Target, fucolectin-4-like from Cyprinoidei: MLGSCTHTAGDNPWWRLALKEVHKVIRVSITNRGDCCAERIIGAQIRIGNSLANNGNSNELTAIFDFIQSGETKTFDFKPVKGRFVNIFLPGQGKYLTLCEVNVFAVKETPECSCVSN

Starting nanobody, numbered sequentially: DVQLQASGGGSVQAGGSLRLSCVASQNVDSFRFAGWYRQVPGSQRERVALIVDSVTDYAGSVEGRFTISRDNAKNSIYLQMNNLKPEDSAVYYCRAYHKKPYWGQGTQVTVSS

The predicted pose of the binder on its target:
């Protein structure tokens, strides 16, 4: 983030980080807005995978947000998930998805074939 | 305000099962969010299972062994715990949100080898 929050409003809002290649994602941290409406983020989902079906929101569910206090940063640690796309997805009508800082912690995937030498 | 009363803890041998219950003072169907956390002495509470609407989420250490559910008729939230291991020993707390977050008072689970 560039020091400001992203705000997405409407039905089924979402946010995505697209990695250039497949990584093993091990941790995501999120800072909630500090000004109001801290409860709006409850039920947002972290979805990680390689598909853009349903805007990337149908990939593997890795976490669902509990309440995050105003201005607080919550860190989600989970079993490593391979993927290029990391989505934060808040299903429902008339929703507001506000993300003030998102940090994704991942390691590059080792190539299955170390070289091509035919 | 909502009151959450957790129960169902106890002592069991490894491999056993327990079912935790959390009774809410209001209809839990109005709670889009509910969950279970656990805590061992000296550590912070850790997520065990969450349910938001119909979507469930489990900590990796319990996935496949634990199941969260709701029973709206009984204002209750459950955690079915199968194939229990000594590392599952903790105080278990139910969690809900209705206008603000709430904790239950916890129920002790002890798994002996």

Every structure and outcome here comes from prediction, with nothing measured at the bench.

## Mutant 1: T56D

With T56D in CDR2, the modelled interface deteriorates. Thr56 only grazes the target's Leu61 and Ile64, and aspartate keeps no stable contact. The neighbouring Asp57 loses the target's Ala63, and new CDR1 contacts do not compensate.

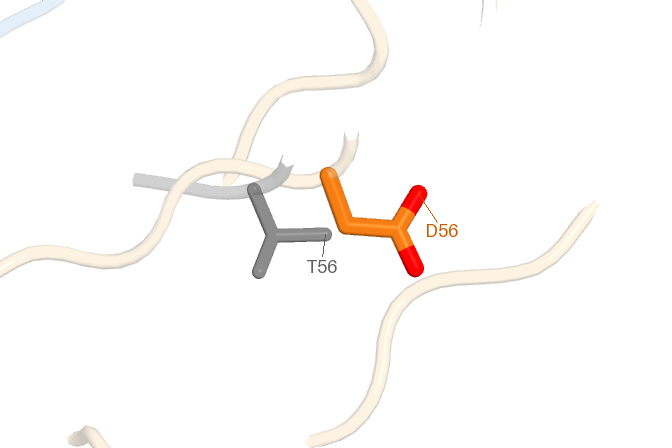
T56D, with no target residue near enough to draw; close-ups show old side chains in gray, new ones in orange and target residues in blue. Here and below, any dashes link polar atoms that lie close in one sampled model; the discussion ignores those that don't recur across predictions.

## Mutant 2: Y97H

Y97H in CDR3 is predicted to be strongly deleterious. Tyrosine lies against the target's Glu39, Ile42 and Phe67, while histidine misses Phe67. The smaller, more polar ring probably cannot cover this largely hydrophobic patch.

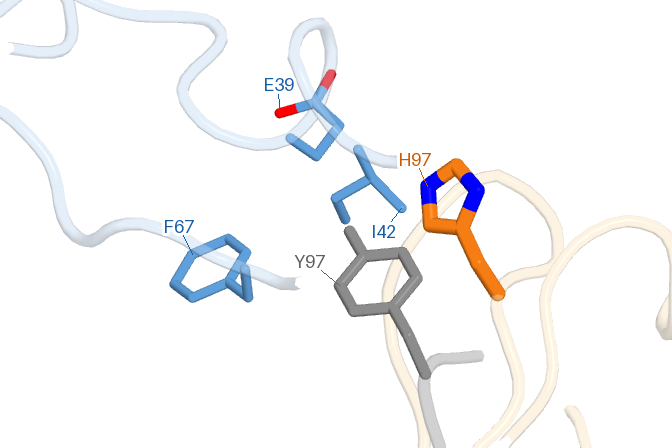
Y97H with the target's Glu39, Ile42 and Phe67.

## Mutant 3: P101G

P101G in CDR3 makes the nanobody much less likely to bind, by the model. Proline rests on the target's Phe67, but the mutant cannot be placed reliably. Glycine removes the side chain and may also loosen the loop.

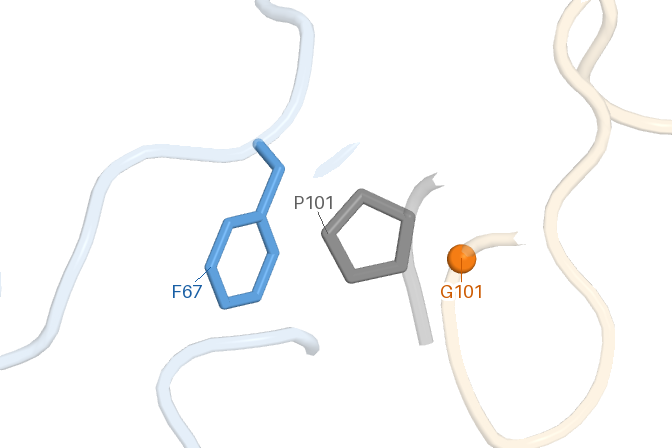
P101G with the target's Phe67.

## Mutant 4: R95K, Y97M, P101N

Together, R95K, Y97M and P101N underperform badly in silico. They alter Arg95, which forms a salt bridge with the target's Asp66, and both CDR3 residues touching its Phe67. The pose becomes uncertain, and no single replacement can be blamed.

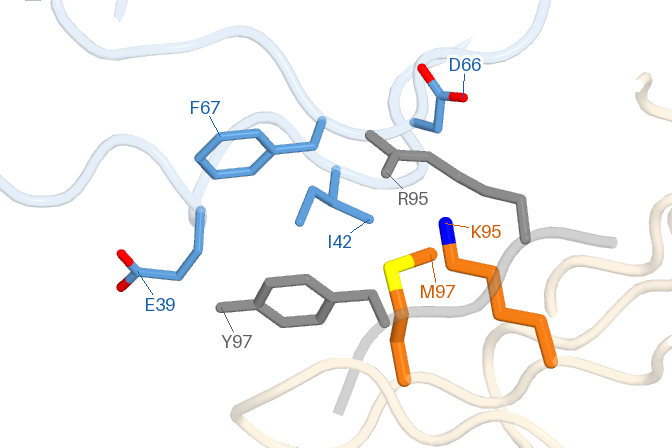
Y97M and R95K with the target's Glu39, Ile42, Asp66 and Phe67.

## Mutant 5: R95E

The modelled interface deteriorates sharply with R95E. No dependable pose emerges, but putting a carboxylate opposite the target's Asp66 would be expected to turn a salt bridge into repulsion.

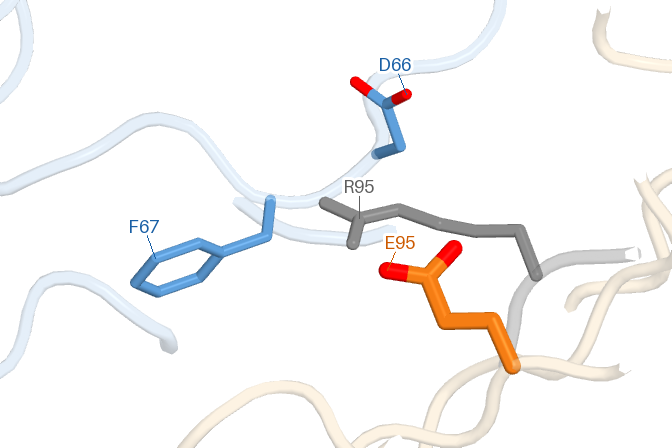
R95E with the target's Asp66 and Phe67.

## Mutant 6: T56L, D57R, Y97R

The combination of T56L, D57R and Y97R is predicted to be highly deleterious, and its position on the target is unresolved. Long, charged arginines may suit neither the target's Ala63 and Ile64, where Asp57 sits, nor the patch under Tyr97.

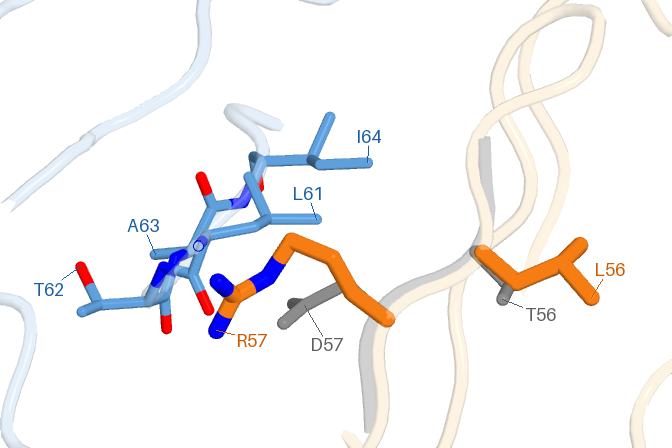
D57R and T56L, overlaid on the earlier pose, with the target's Leu61, Thr62, Ala63 and Ile64.

## Mutant 7: T56Y

T56Y is predicted to be neutral, so the working design stays as it is. Tyrosine merely brushes the target's Leu61, and CDR1 gains contacts while CDR2 loses some. Position 56 seems too peripheral to use a large ring.

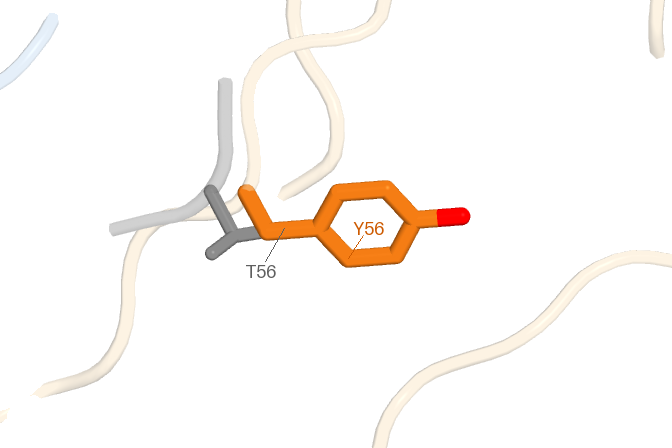
T56Y, with no target residue close enough to draw.

## Mutant 8: F33Y, L50F, V55A

With F33Y, L50F and V55A, binding is far less likely, by the model, and no convincing complex forms. Phe33 in CDR1 normally meets the target's Ile42 and Asp66, while Leu50 and Val55 in CDR2 meet its Ile64. Resizing all three may spoil the fit.

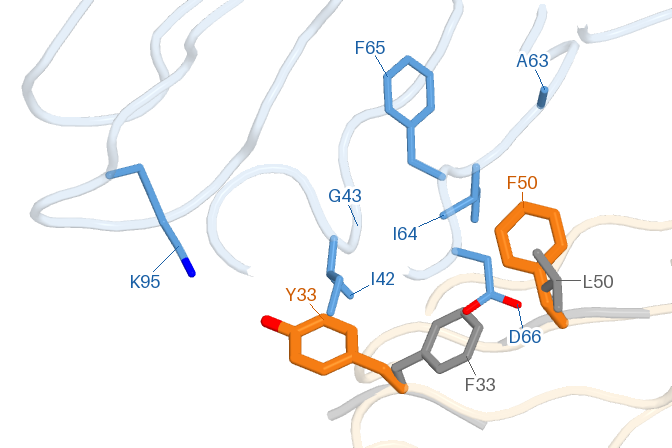
F33Y and L50F, overlaid on the earlier pose, with target residues including Ile42, Ile64 and Asp66.

## Mutant 9: P101E

P101E outperforms the starting nanobody in silico and becomes the working design. Glutamate only skims the target's Phe67 and Gln69, which hardly explains the result. The benefit may lie in CDR1, where Arg32 now hydrogen-bonds to the backbone of the target's Glu39 and touches its Ile42, and Phe33 reaches its Phe67.

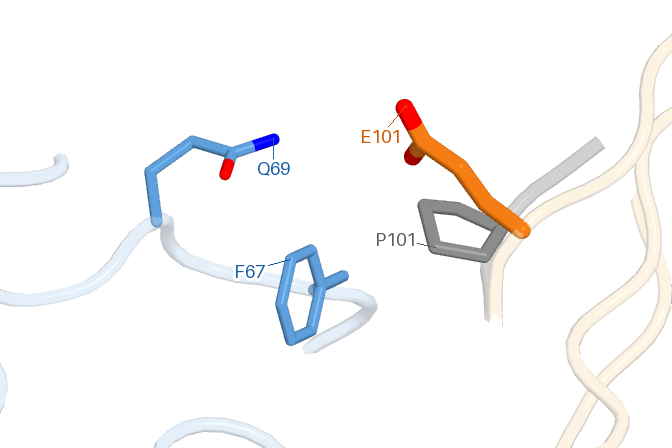
P101E with the target's Phe67 and Gln69.

## Mutant 10: R32L, D57L, E101P

The modelled interface improves with R32L, D57L and E101P, and all three are carried forward. Leu32 gives up arginine's hydrogen bond but lies against the target's Glu39 and Ile42, with no positive charge near its Lys95. Leu57 trades a hydrogen bond to the backbone of the target's Ile64 for wider contact across Leu61, Ala63 and Ile64. The restored Pro101 sits on the target's Phe67 again. Better hydrophobic matching is a plausible reason, though the contributions cannot be separated.

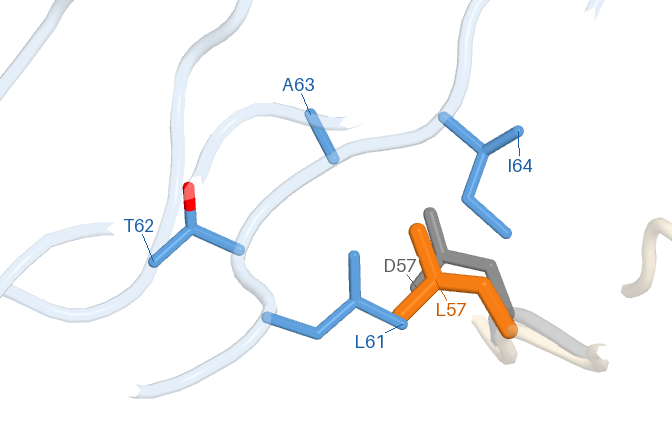
D57L with the target's Leu61, Thr62, Ala63 and Ile64.

## Mutant 11: R95K

R95K alone falls far behind the working design in silico. Here Arg95 touches the target's Asp66 and Phe67 only lightly. Lysine retains just the faint Asp66 contact, and the binder's Leu50 loses Asp66. Charge alone seems insufficient, so arginine's reach and flat guanidinium group may matter.

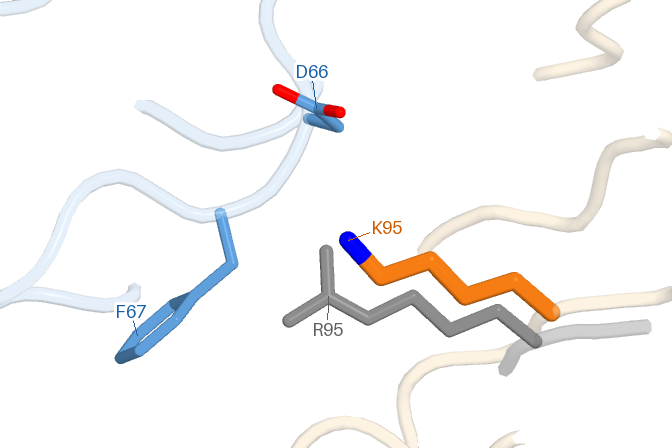
R95K with the target's Asp66 and Phe67.

## Mutant 12: P101S

P101S is predicted to be deleterious. Serine lets go of the target's Phe67, and the binder's Leu32 loses the target's Glu39. Since glutamate helped earlier, proline is not indispensable, but very small side chains may offer too little surface.

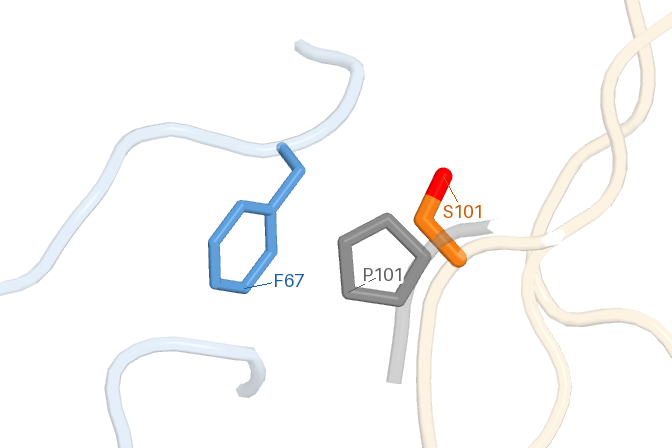
P101S with the target's Phe67.

## Mutant 13: L32V, L50F, R95S

L32V, L50F and R95S together cause a steep decline in the modelled interface. The shorter Val32 and Ser95 make no lasting contacts, and Phe50 only grazes the target's Ile64, where leucine met both Ile64 and Asp66. The binder's Arg47 also approaches the like-charged Lys74 of the target. Any of these could contribute.

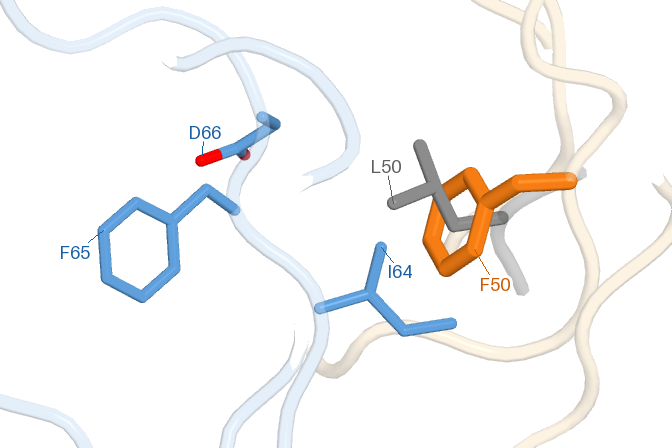
L50F with the target's Ile64, Phe65 and Asp66.

## Mutant 14: F33L

F33L makes binding more likely, by the model, and joins the working design. Leucine keeps the target's Ile42 and Asp66 but gives up Phe67. The binder's Leu32 loses the target's Glu39, and its framework Arg47 loses a hydrogen bond and a salt bridge to the target's Ile64 backbone and Asp66, respectively. These losses do not explain the gain; perhaps the smaller side chain simply fits more comfortably.

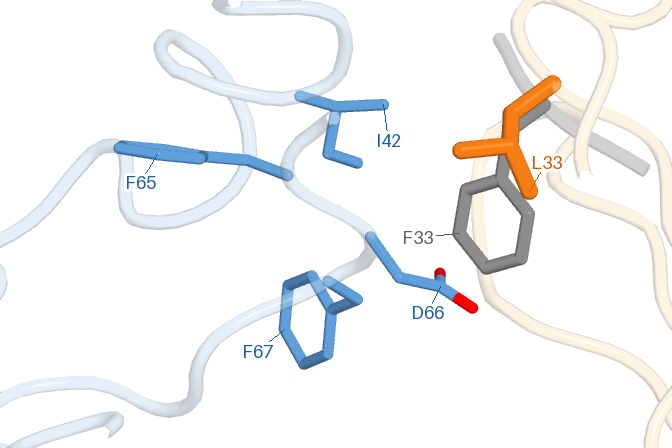
F33L with the target's Ile42, Phe65, Asp66 and Phe67.

## Mutant 15: L57F

L57F underperforms by a wide margin in silico. Phenylalanine keeps the target's Leu61 and Ile64 but misses Ala63, and the binder's Leu50 comes off Ile64. The bulky ring probably shifts CDR2, and a new salt bridge from the binder's Asp53 to the target's Lys95 does not make up for it.

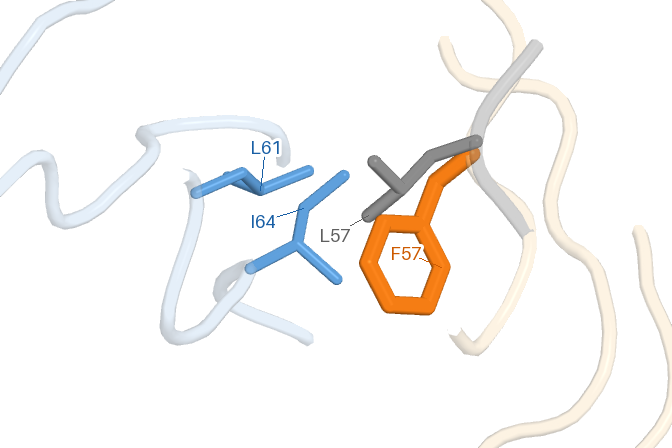
L57F, with the earlier binder overlaid on the new pose, beside the target's Leu61 and Ile64.

## Mutant 16: L57I, R95Y, P101T

The predicted effect of L57I, R95Y and P101T is severely deleterious, with no trustworthy pose. The working design's Arg95 forms a salt bridge with the target's Asp66, which tyrosine cannot do. That loss could suffice, so this says little about Ile57 or Thr101.

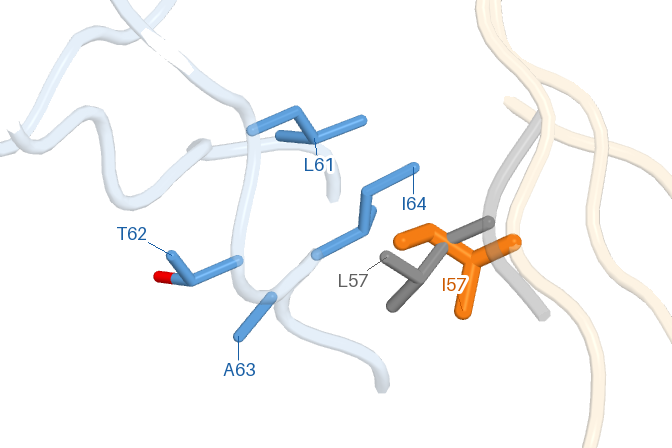
L57I with the target's Leu61, Thr62, Ala63 and Ile64.

## Mutant 17: T56L, L57F, Y97H

T56L, L57F and Y97H leave the nanobody far less likely to bind, by the model, and its placement is uncertain. Phe57 and His97 each did badly alone, losing the target's Ala63 and Phe67 respectively, so Leu56 cannot be judged.

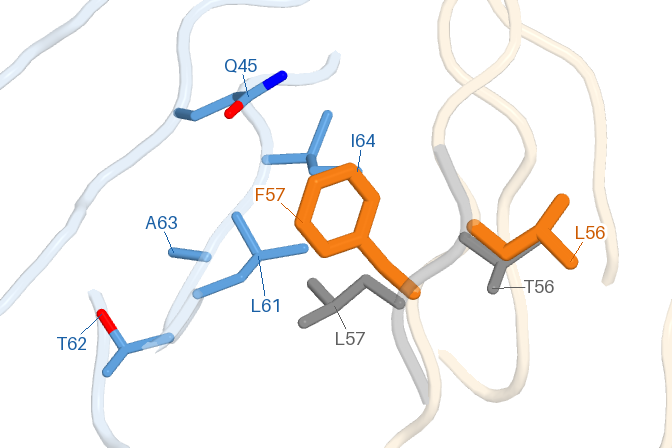
L57F and T56L, overlaid on the earlier pose, with target residues including Leu61, Ala63 and Ile64.

## What the predictions favor

The best design is mutant 14, which differs from the start by R32L, F33L and D57L. It far outperforms the start in silico, and its interface is predicted with confidence.

Final sequence: DVQLQASGGGSVQAGGSLRLSCVASQNVDSFLLAGWYRQVPGSQRERVALIVDSVTLYAGSVEGRFTISRDNAKNSIYLQMNNLKPEDSAVYYCRAYHKKPYWGQGTQVTVSS

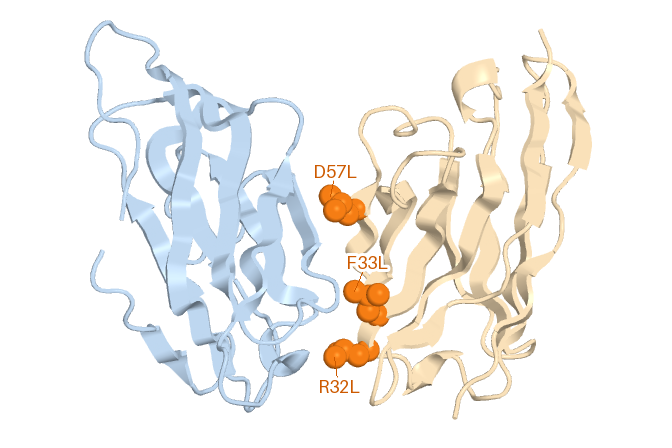
The final complex, with the target pale blue, the binder pale orange and side chains that differ from the start as orange spheres.

The predictions favor hydrophobic side chains of moderate size around a polar anchor. The anchor is the target's Asp66, held by a salt bridge from the binder's Arg95 and a hydrogen bond from its framework Tyr37. Leucines at binder positions 32 and 33 cover the target's Ile42, Leu50 and Leu57 cover its strand from Leu61 to Ile64, and Val52 meets its Gly43. Of these leucines, only Leu33 shows its benefit in isolation.

The target's Phe67 is well served by the binder's Tyr97 and Pro101, although glutamate at 101 also did well in the starting background. Position 56 offers little. The model argues against lysine or glutamate at 95, histidine at 97, glycine or serine at 101, phenylalanine at 57 and aspartate at 56.